# Interface mutations in a nanobody designed against an Aquificaceae kinase

The target was a putative serine/threonine protein kinase from Aquificaceae.

Target sequence: MRFEEFKSSLENLEKIGEGWRGIVYKAVYNSKQVAVKVAKSPEKEHAIRKEAEILNALKGNHNFPQILVVGEDFFVYEYVEGTPFEKLNLTQKEKLLVYSKLLDIAYYLDSIGISRDEFHDLRKNLLIKSDGNLCLMDFDRATFGKGHNLTQFLQLLRREGLITHEEAISLGKEYRKEPKKTYLHLKTLLERLVQEAT

Starting nanobody, numbered sequentially: QVQLQESGGGLVQAGGSLRLSCAASGTISSIKYMGWYRQAPGKEREFVAAIESDGSLHYADSVKGRFTISRDNAKNTVYLQMNSLKPEDTAVYYCAVEIYDSDIGVDQMYWGQGTQVTVSS

All structures and binding outcomes described here came from computation, not from experimental measurement.

## CDR3 near target Lys124 and Asp138

The first mutant changed binder Tyr100 to Asn, removing a CDR3 ring that lay against target Lys124, Asn125 and Asp138. The predicted effect on binding was detrimental, and the starting design remained the parent, meaning the best design so far. Asn100 still touched Lys124 and hydrogen-bonded to Asn125, but no longer rested on Asp138. The new polar contact probably could not replace the ring's broad surface.

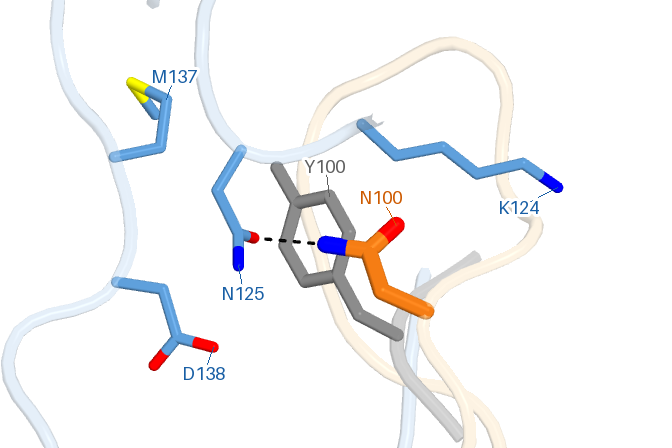
Binder Tyr100 to Asn near target Lys124, Asn125 and Asp138, with the old side chain gray, the new one orange and target residues blue. Only one of the repeated predictions is pictured each time, with dashes for its possible hydrogen bonds; a bond that most other predictions lack is treated as absent in the text.

Binder Tyr100 to Ile put a branched aliphatic group in place of the same ring. The computed consequence for complex formation was a large loss, and the mutation was discarded. No reliable binding pose emerged, which suggested that hydrophobicity alone was insufficient beside these polar target residues.

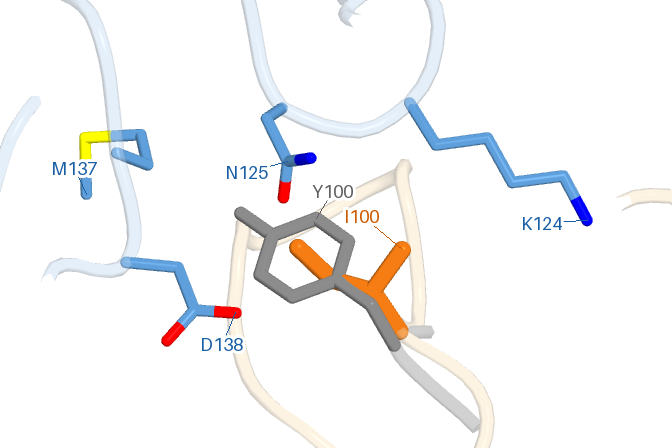
Binder Tyr100 to Ile beside target Lys124, Asn125, Met137 and Asp138.

## The surfaces around target Trp20, Pro84 and Arg141

In CDR2, binder Ala50 to Leu was combined with Glu52 to Met. Ala50 had touched target Trp20, while Glu52 formed salt bridges with target Arg21 and Arg141. Placed in the parent, the pair seemed unfavorable to predicted binding and was not kept. Leu50 still met Trp20 and Met52 lay against Arg141, but the salt bridges were gone. Lost charge pairing was a plausible cause, although the larger leucine could also have contributed.

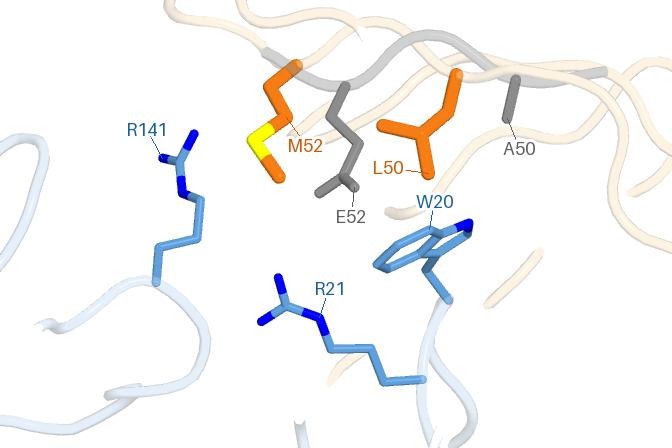
Binder Ala50 to Leu and Glu52 to Met with target Trp20, Arg21 and Arg141.

The next mutant joined binder Ser102 to Val with Met109 to Arg, both in CDR3. Ser102 had contacted target Pro84 and Lys124 and hydrogen-bonded to Glu86; Met109 lay over target Gly19 and Trp20, its backbone paired with that of Glu18. Compared with the parent, these mutations produced much looser predicted binding and were dropped. The complex could not be modelled with confidence, so no contacts were available to explain the loss.

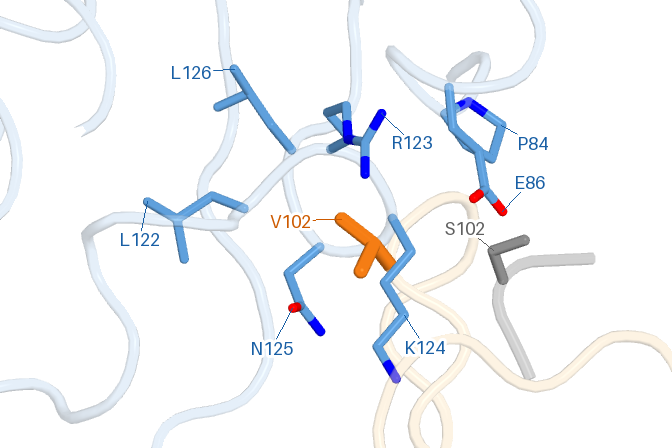
Binder Ser102 to Val, superimposed on the earlier design's pose, near target Pro84, Glu86 and Lys124.

Binder Tyr33 to Trp enlarged a CDR1 ring touching target Trp20, while the accompanying Tyr100 to Glu replaced the ring against target Lys124, Asn125 and Asp138. According to the model, the pair likely diminished binding greatly, and the parent was retained. The mutant's placement on the target was uncertain. A carboxylate near Asp138 may have been repelled, but crowding by Trp33 could not be excluded.

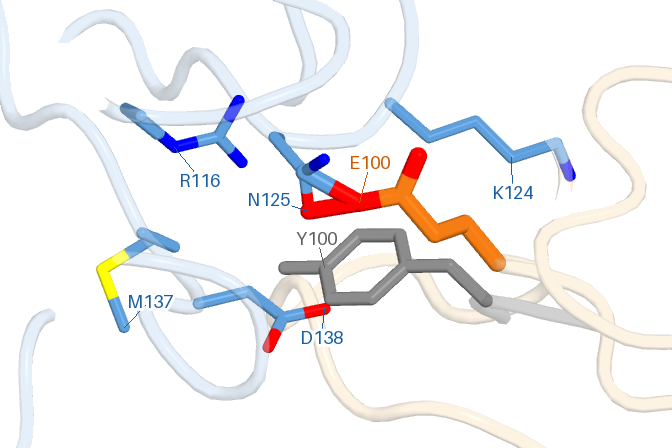
Binder Tyr100 to Glu among target Arg116, Lys124, Asn125 and Asp138.

Binder Tyr33 to Phe removed the hydroxyl from the ring beside target Trp20. It came with Ser53 to Gly, at a CDR2 residue that only grazed target Glu118 and Arg141. Against the target, this mutant was predicted to perform on par with the parent, and it was not adopted. Phe33 preserved the Trp20 contact, and Gly53 made no persistent contact. Neither hydroxyl appeared essential in this background.

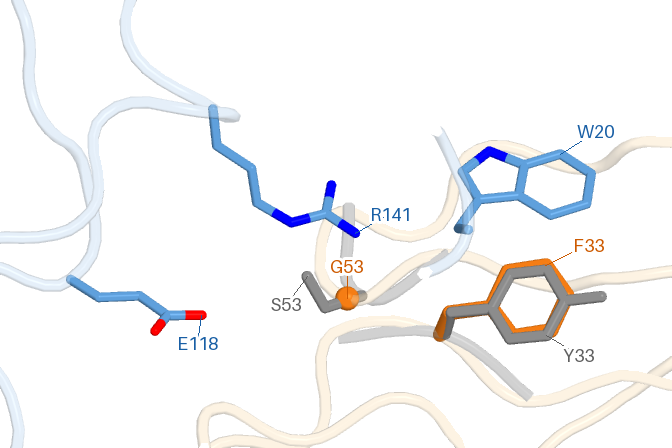
Binder Tyr33 to Phe and Ser53 to Gly with target Trp20, Glu118 and Arg141.

Binder Lys32 to Tyr altered a CDR1 residue that formed salt bridges with target Asp138 and Asp140. The lysine also lay against the like-charged target Arg141 and hydrogen-bonded to it through the binder backbone. The effect on computed binding was strongly detrimental, and Lys32 was kept. No dependable pose was obtained, plausibly because a bulky, neutral ring could not complement the neighboring aspartates.

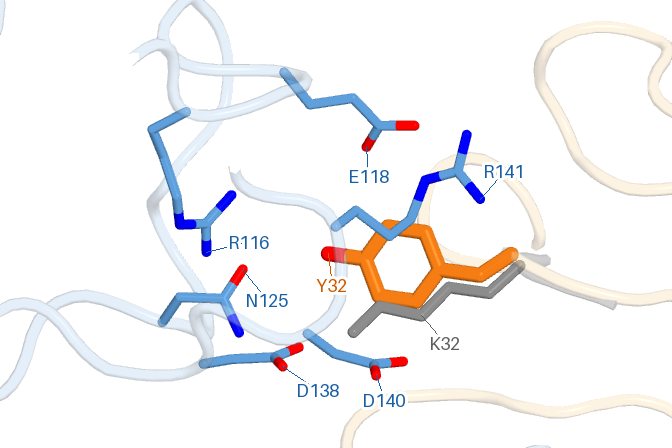
Binder Lys32 to Tyr near target Asp138, Asp140 and Arg141.

Binder His58 to Arg replaced a CDR2 ring resting on target Trp20. The predicted result was a loss in binding, leaving the parent unchanged. Arg58 made only glancing contact with Trp20, and the salt bridge from binder Glu52 to target Arg21 disappeared. A compact ring probably fitted the indole better than a long, flexible cation did.

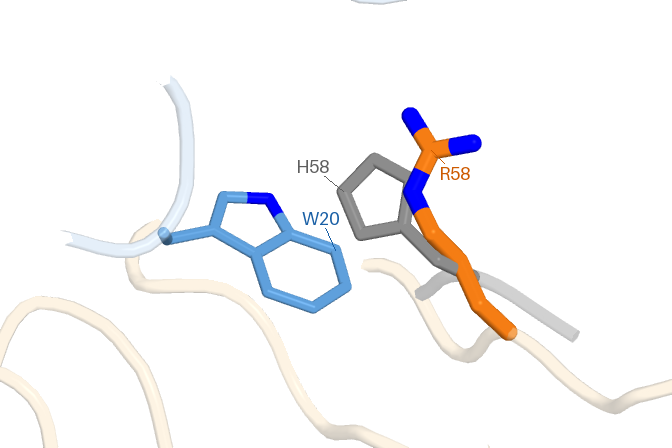
Binder His58 to Arg beside target Trp20.

## CDR3 between target Ile16 and Lys124

Binder Tyr100 to Phe was paired with Val106 to Ile. The tyrosine had met target Lys124, Asn125 and Asp138, and the valine sat on target Ile16 and Val24. In the parent, this combination appeared unfavorable to modelled binding and was set aside. Both positions kept their partners, with Phe100 adding target Met137 and Ile106 adding target Gly17, although binder Ser29 lost contact with Lys124. These contacts did not readily explain the decline; either the missing hydroxyl or the added bulk might have mattered.

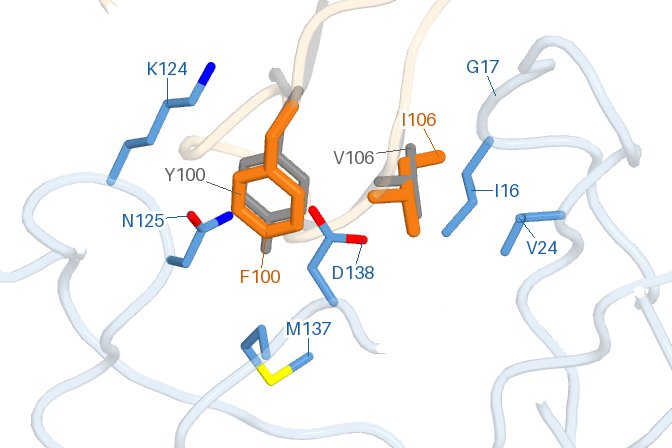
Binder Tyr100 to Phe and Val106 to Ile with target Ile16, Val24, Lys124 and Met137.

Binder Tyr100 to Arg and Met109 to Phe changed the ring beside target Lys124 and the flexible side chain over target Gly19 and Trp20. Relative to the parent, they gave far weaker predicted binding and were not carried forward. The model found no convincing arrangement of the complex. Repulsion between Arg100 and Lys124 was one possible reason, and a poor fit of the rigid Phe109 was another.

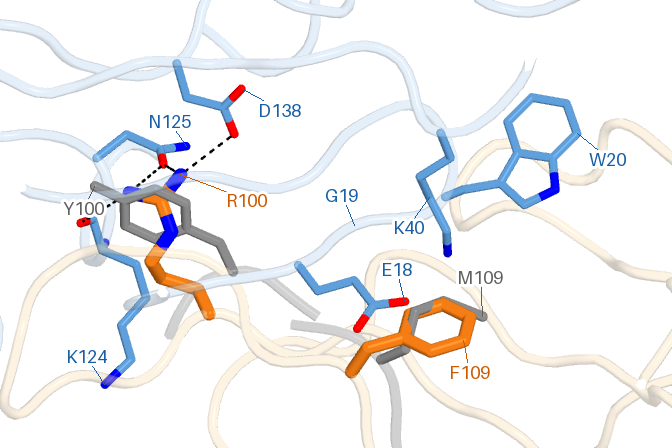
Binder Tyr100 to Arg and Met109 to Phe with target Gly19, Trp20, Lys124 and Asp138.

Binder Ser102 to Ala removed the hydroxyl that bonded to target Glu86, from a residue also touching target Pro84 and Lys124. By the model's account, the mutation likely had no appreciable effect on binding, so the parent stood. Ala102 lost the hydrogen bond but kept the packing. The serine's bond therefore seemed to contribute little, as often happens when water can satisfy the same groups.

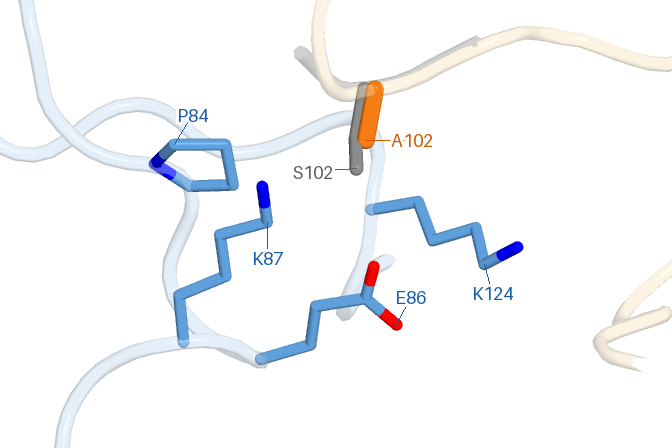
Binder Ser102 to Ala near target Pro84, Glu86, Lys87 and Lys124.

Binder Tyr100 to Trp enlarged the ring lying against target Lys124, Asn125 and Asp138. This mutant was predicted to perform better than the parent and took its place. Trp100 retained those contacts, reached target Met137 and hydrogen-bonded to the Lys124 backbone. Binder Gln108 also bonded to the backbone of target Ile16, though it had done so in earlier mutants without an overall gain. The indole probably suited the site by combining a broad aromatic face with a well-placed hydrogen-bond donor.

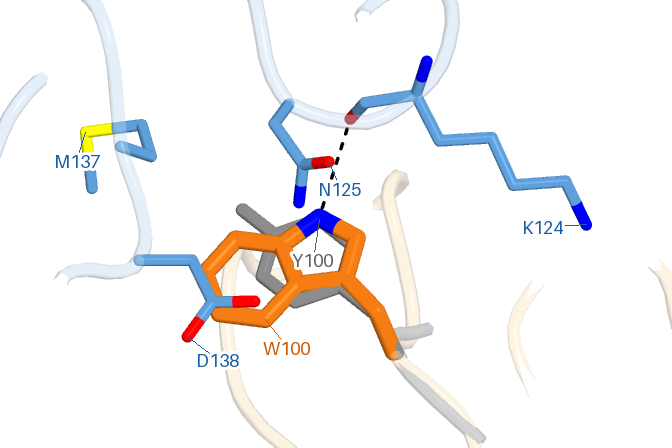
Binder Tyr100 to Trp with target Lys124, Asn125, Met137 and Asp138.

## The margins near target Asp117 and Tyr79

On the Trp100 parent, binder Asp54 to Asn in CDR2 was combined with Ile104 to Leu in CDR3. Asp54 had no stable target contact, and Ile104 only brushed target Ile16 and Tyr79. The predicted effect on binding was favorable, and both mutations entered the parent. Asn54 lightly touched target Asp117 and Arg141, Leu104 remained marginal, and binder Ser53 gained a hydrogen bond to target Glu118. Removing a negative charge near Asp117 and Glu118 may have helped, but neither mutation was tested alone.

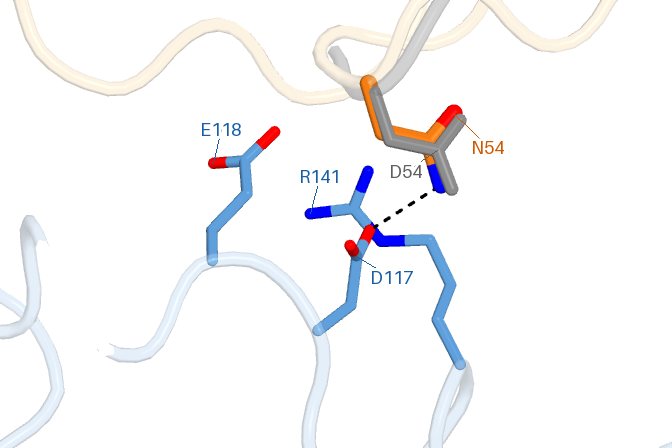
Binder Asp54 to Asn, with the old binder superimposed on the new pose, near target Asp117, Glu118 and Arg141.

## CDR3 at target Glu18 and Glu86

Binder Ser102 to Gln was then introduced with Asp107 to Gly. Ser102 had contacted target Pro84, Glu86 and Lys124; Asp107 paired its backbone with that of target Glu18 while holding its charge close to target Asp138 and Asp140. The computed consequence was a gain in binding, and this mutant became the parent. Gln102 kept the serine's contacts and added a hydrogen bond to the Lys124 backbone, although binder Trp100 lost its packing against target Lys124 and Asn125. Gly107 preserved the Glu18 backbone pairing, which binder Gln108 now joined. Both the glutamine's reach and relief of charge repulsion could have contributed.

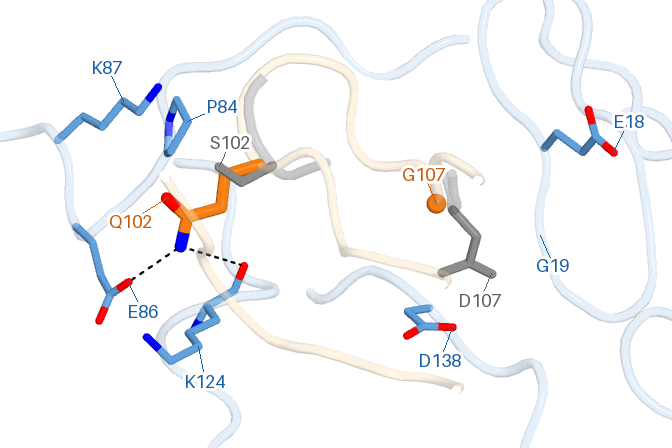
Binder Ser102 to Gln and Asp107 to Gly with target Glu18, Glu86, Lys124 and Asp138.

With Gly107 in place, binder Gln102 to Ser reverted the residue that touched target Pro84 and bonded to target Glu86 and the Lys124 backbone. The reversion seemed unfavorable to predicted binding, and Gln102 was retained. Ser102 kept the other contacts but lost the bond to the backbone, while binder Trp100 regained its packing on target Lys124 and Asn125. This comparison isolated a benefit from glutamine, probably through that bond, but left the contribution of Gly107 unresolved.

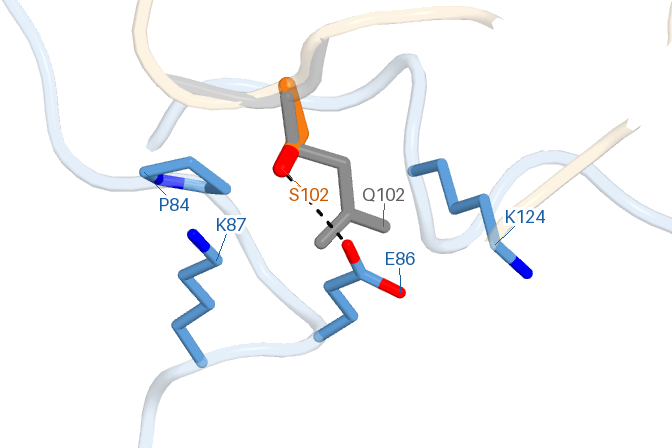
Binder Gln102 to Ser near target Pro84, Glu86, Lys87 and Lys124.

## The whole interface

The best design carried Asp54 to Asn, Tyr100 to Trp, Ser102 to Gln, Ile104 to Leu and Asp107 to Gly. It was predicted to bind far better than the starting nanobody, with a confidently modelled interface.

Final sequence: QVQLQESGGGLVQAGGSLRLSCAASGTISSIKYMGWYRQAPGKEREFVAAIESNGSLHYADSVKGRFTISRDNAKNTVYLQMNSLKPEDTAVYYCAVEIWDQDLGVGQMYWGQGTQVTVSS

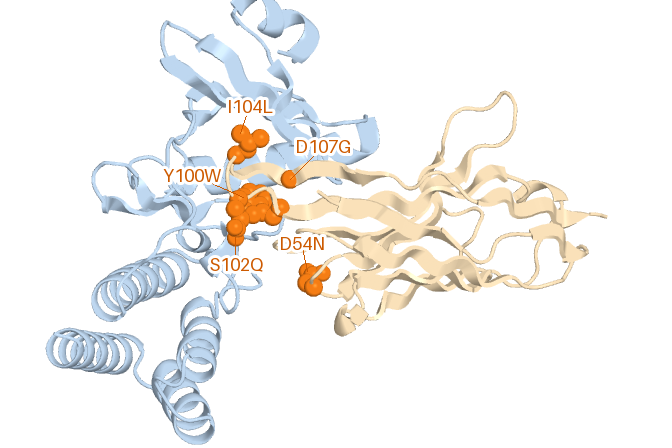
The final complex, with the target pale blue, the binder pale orange and side chains that differ from the start shown as orange spheres.

In CDR3, the predictions favored a large aromatic hydrogen-bond donor at position 100 and a long, neutral amide at 102, both reaching the backbone of target Lys124. The preferred design also set Val106 on the hydrophobic target Ile16 and Val24, paired Asp103 with target Lys87, and aligned the backbone of residues 107 to 109 with target Glu18.

Elsewhere, the predictions favored complementary charges, with binder Lys32 facing target Asp138 and Asp140, and binder Glu52 facing target Arg21 and Arg141. Rings at binder positions 33, 47 and 58 lay against target Trp20, and binder Ser53 and Asn54 hydrogen-bonded to the patch formed by target Asp117 and Glu118. Neutral residues at binder positions 54 and 107 appeared preferable near target carboxylates, although that evidence came from paired mutations. The predictions argued against nonaromatic residues at binder position 100, tyrosine at 32 and arginine at 58, and, less certainly, against removing the charge at 52 or replacing Met109 with arginine or phenylalanine.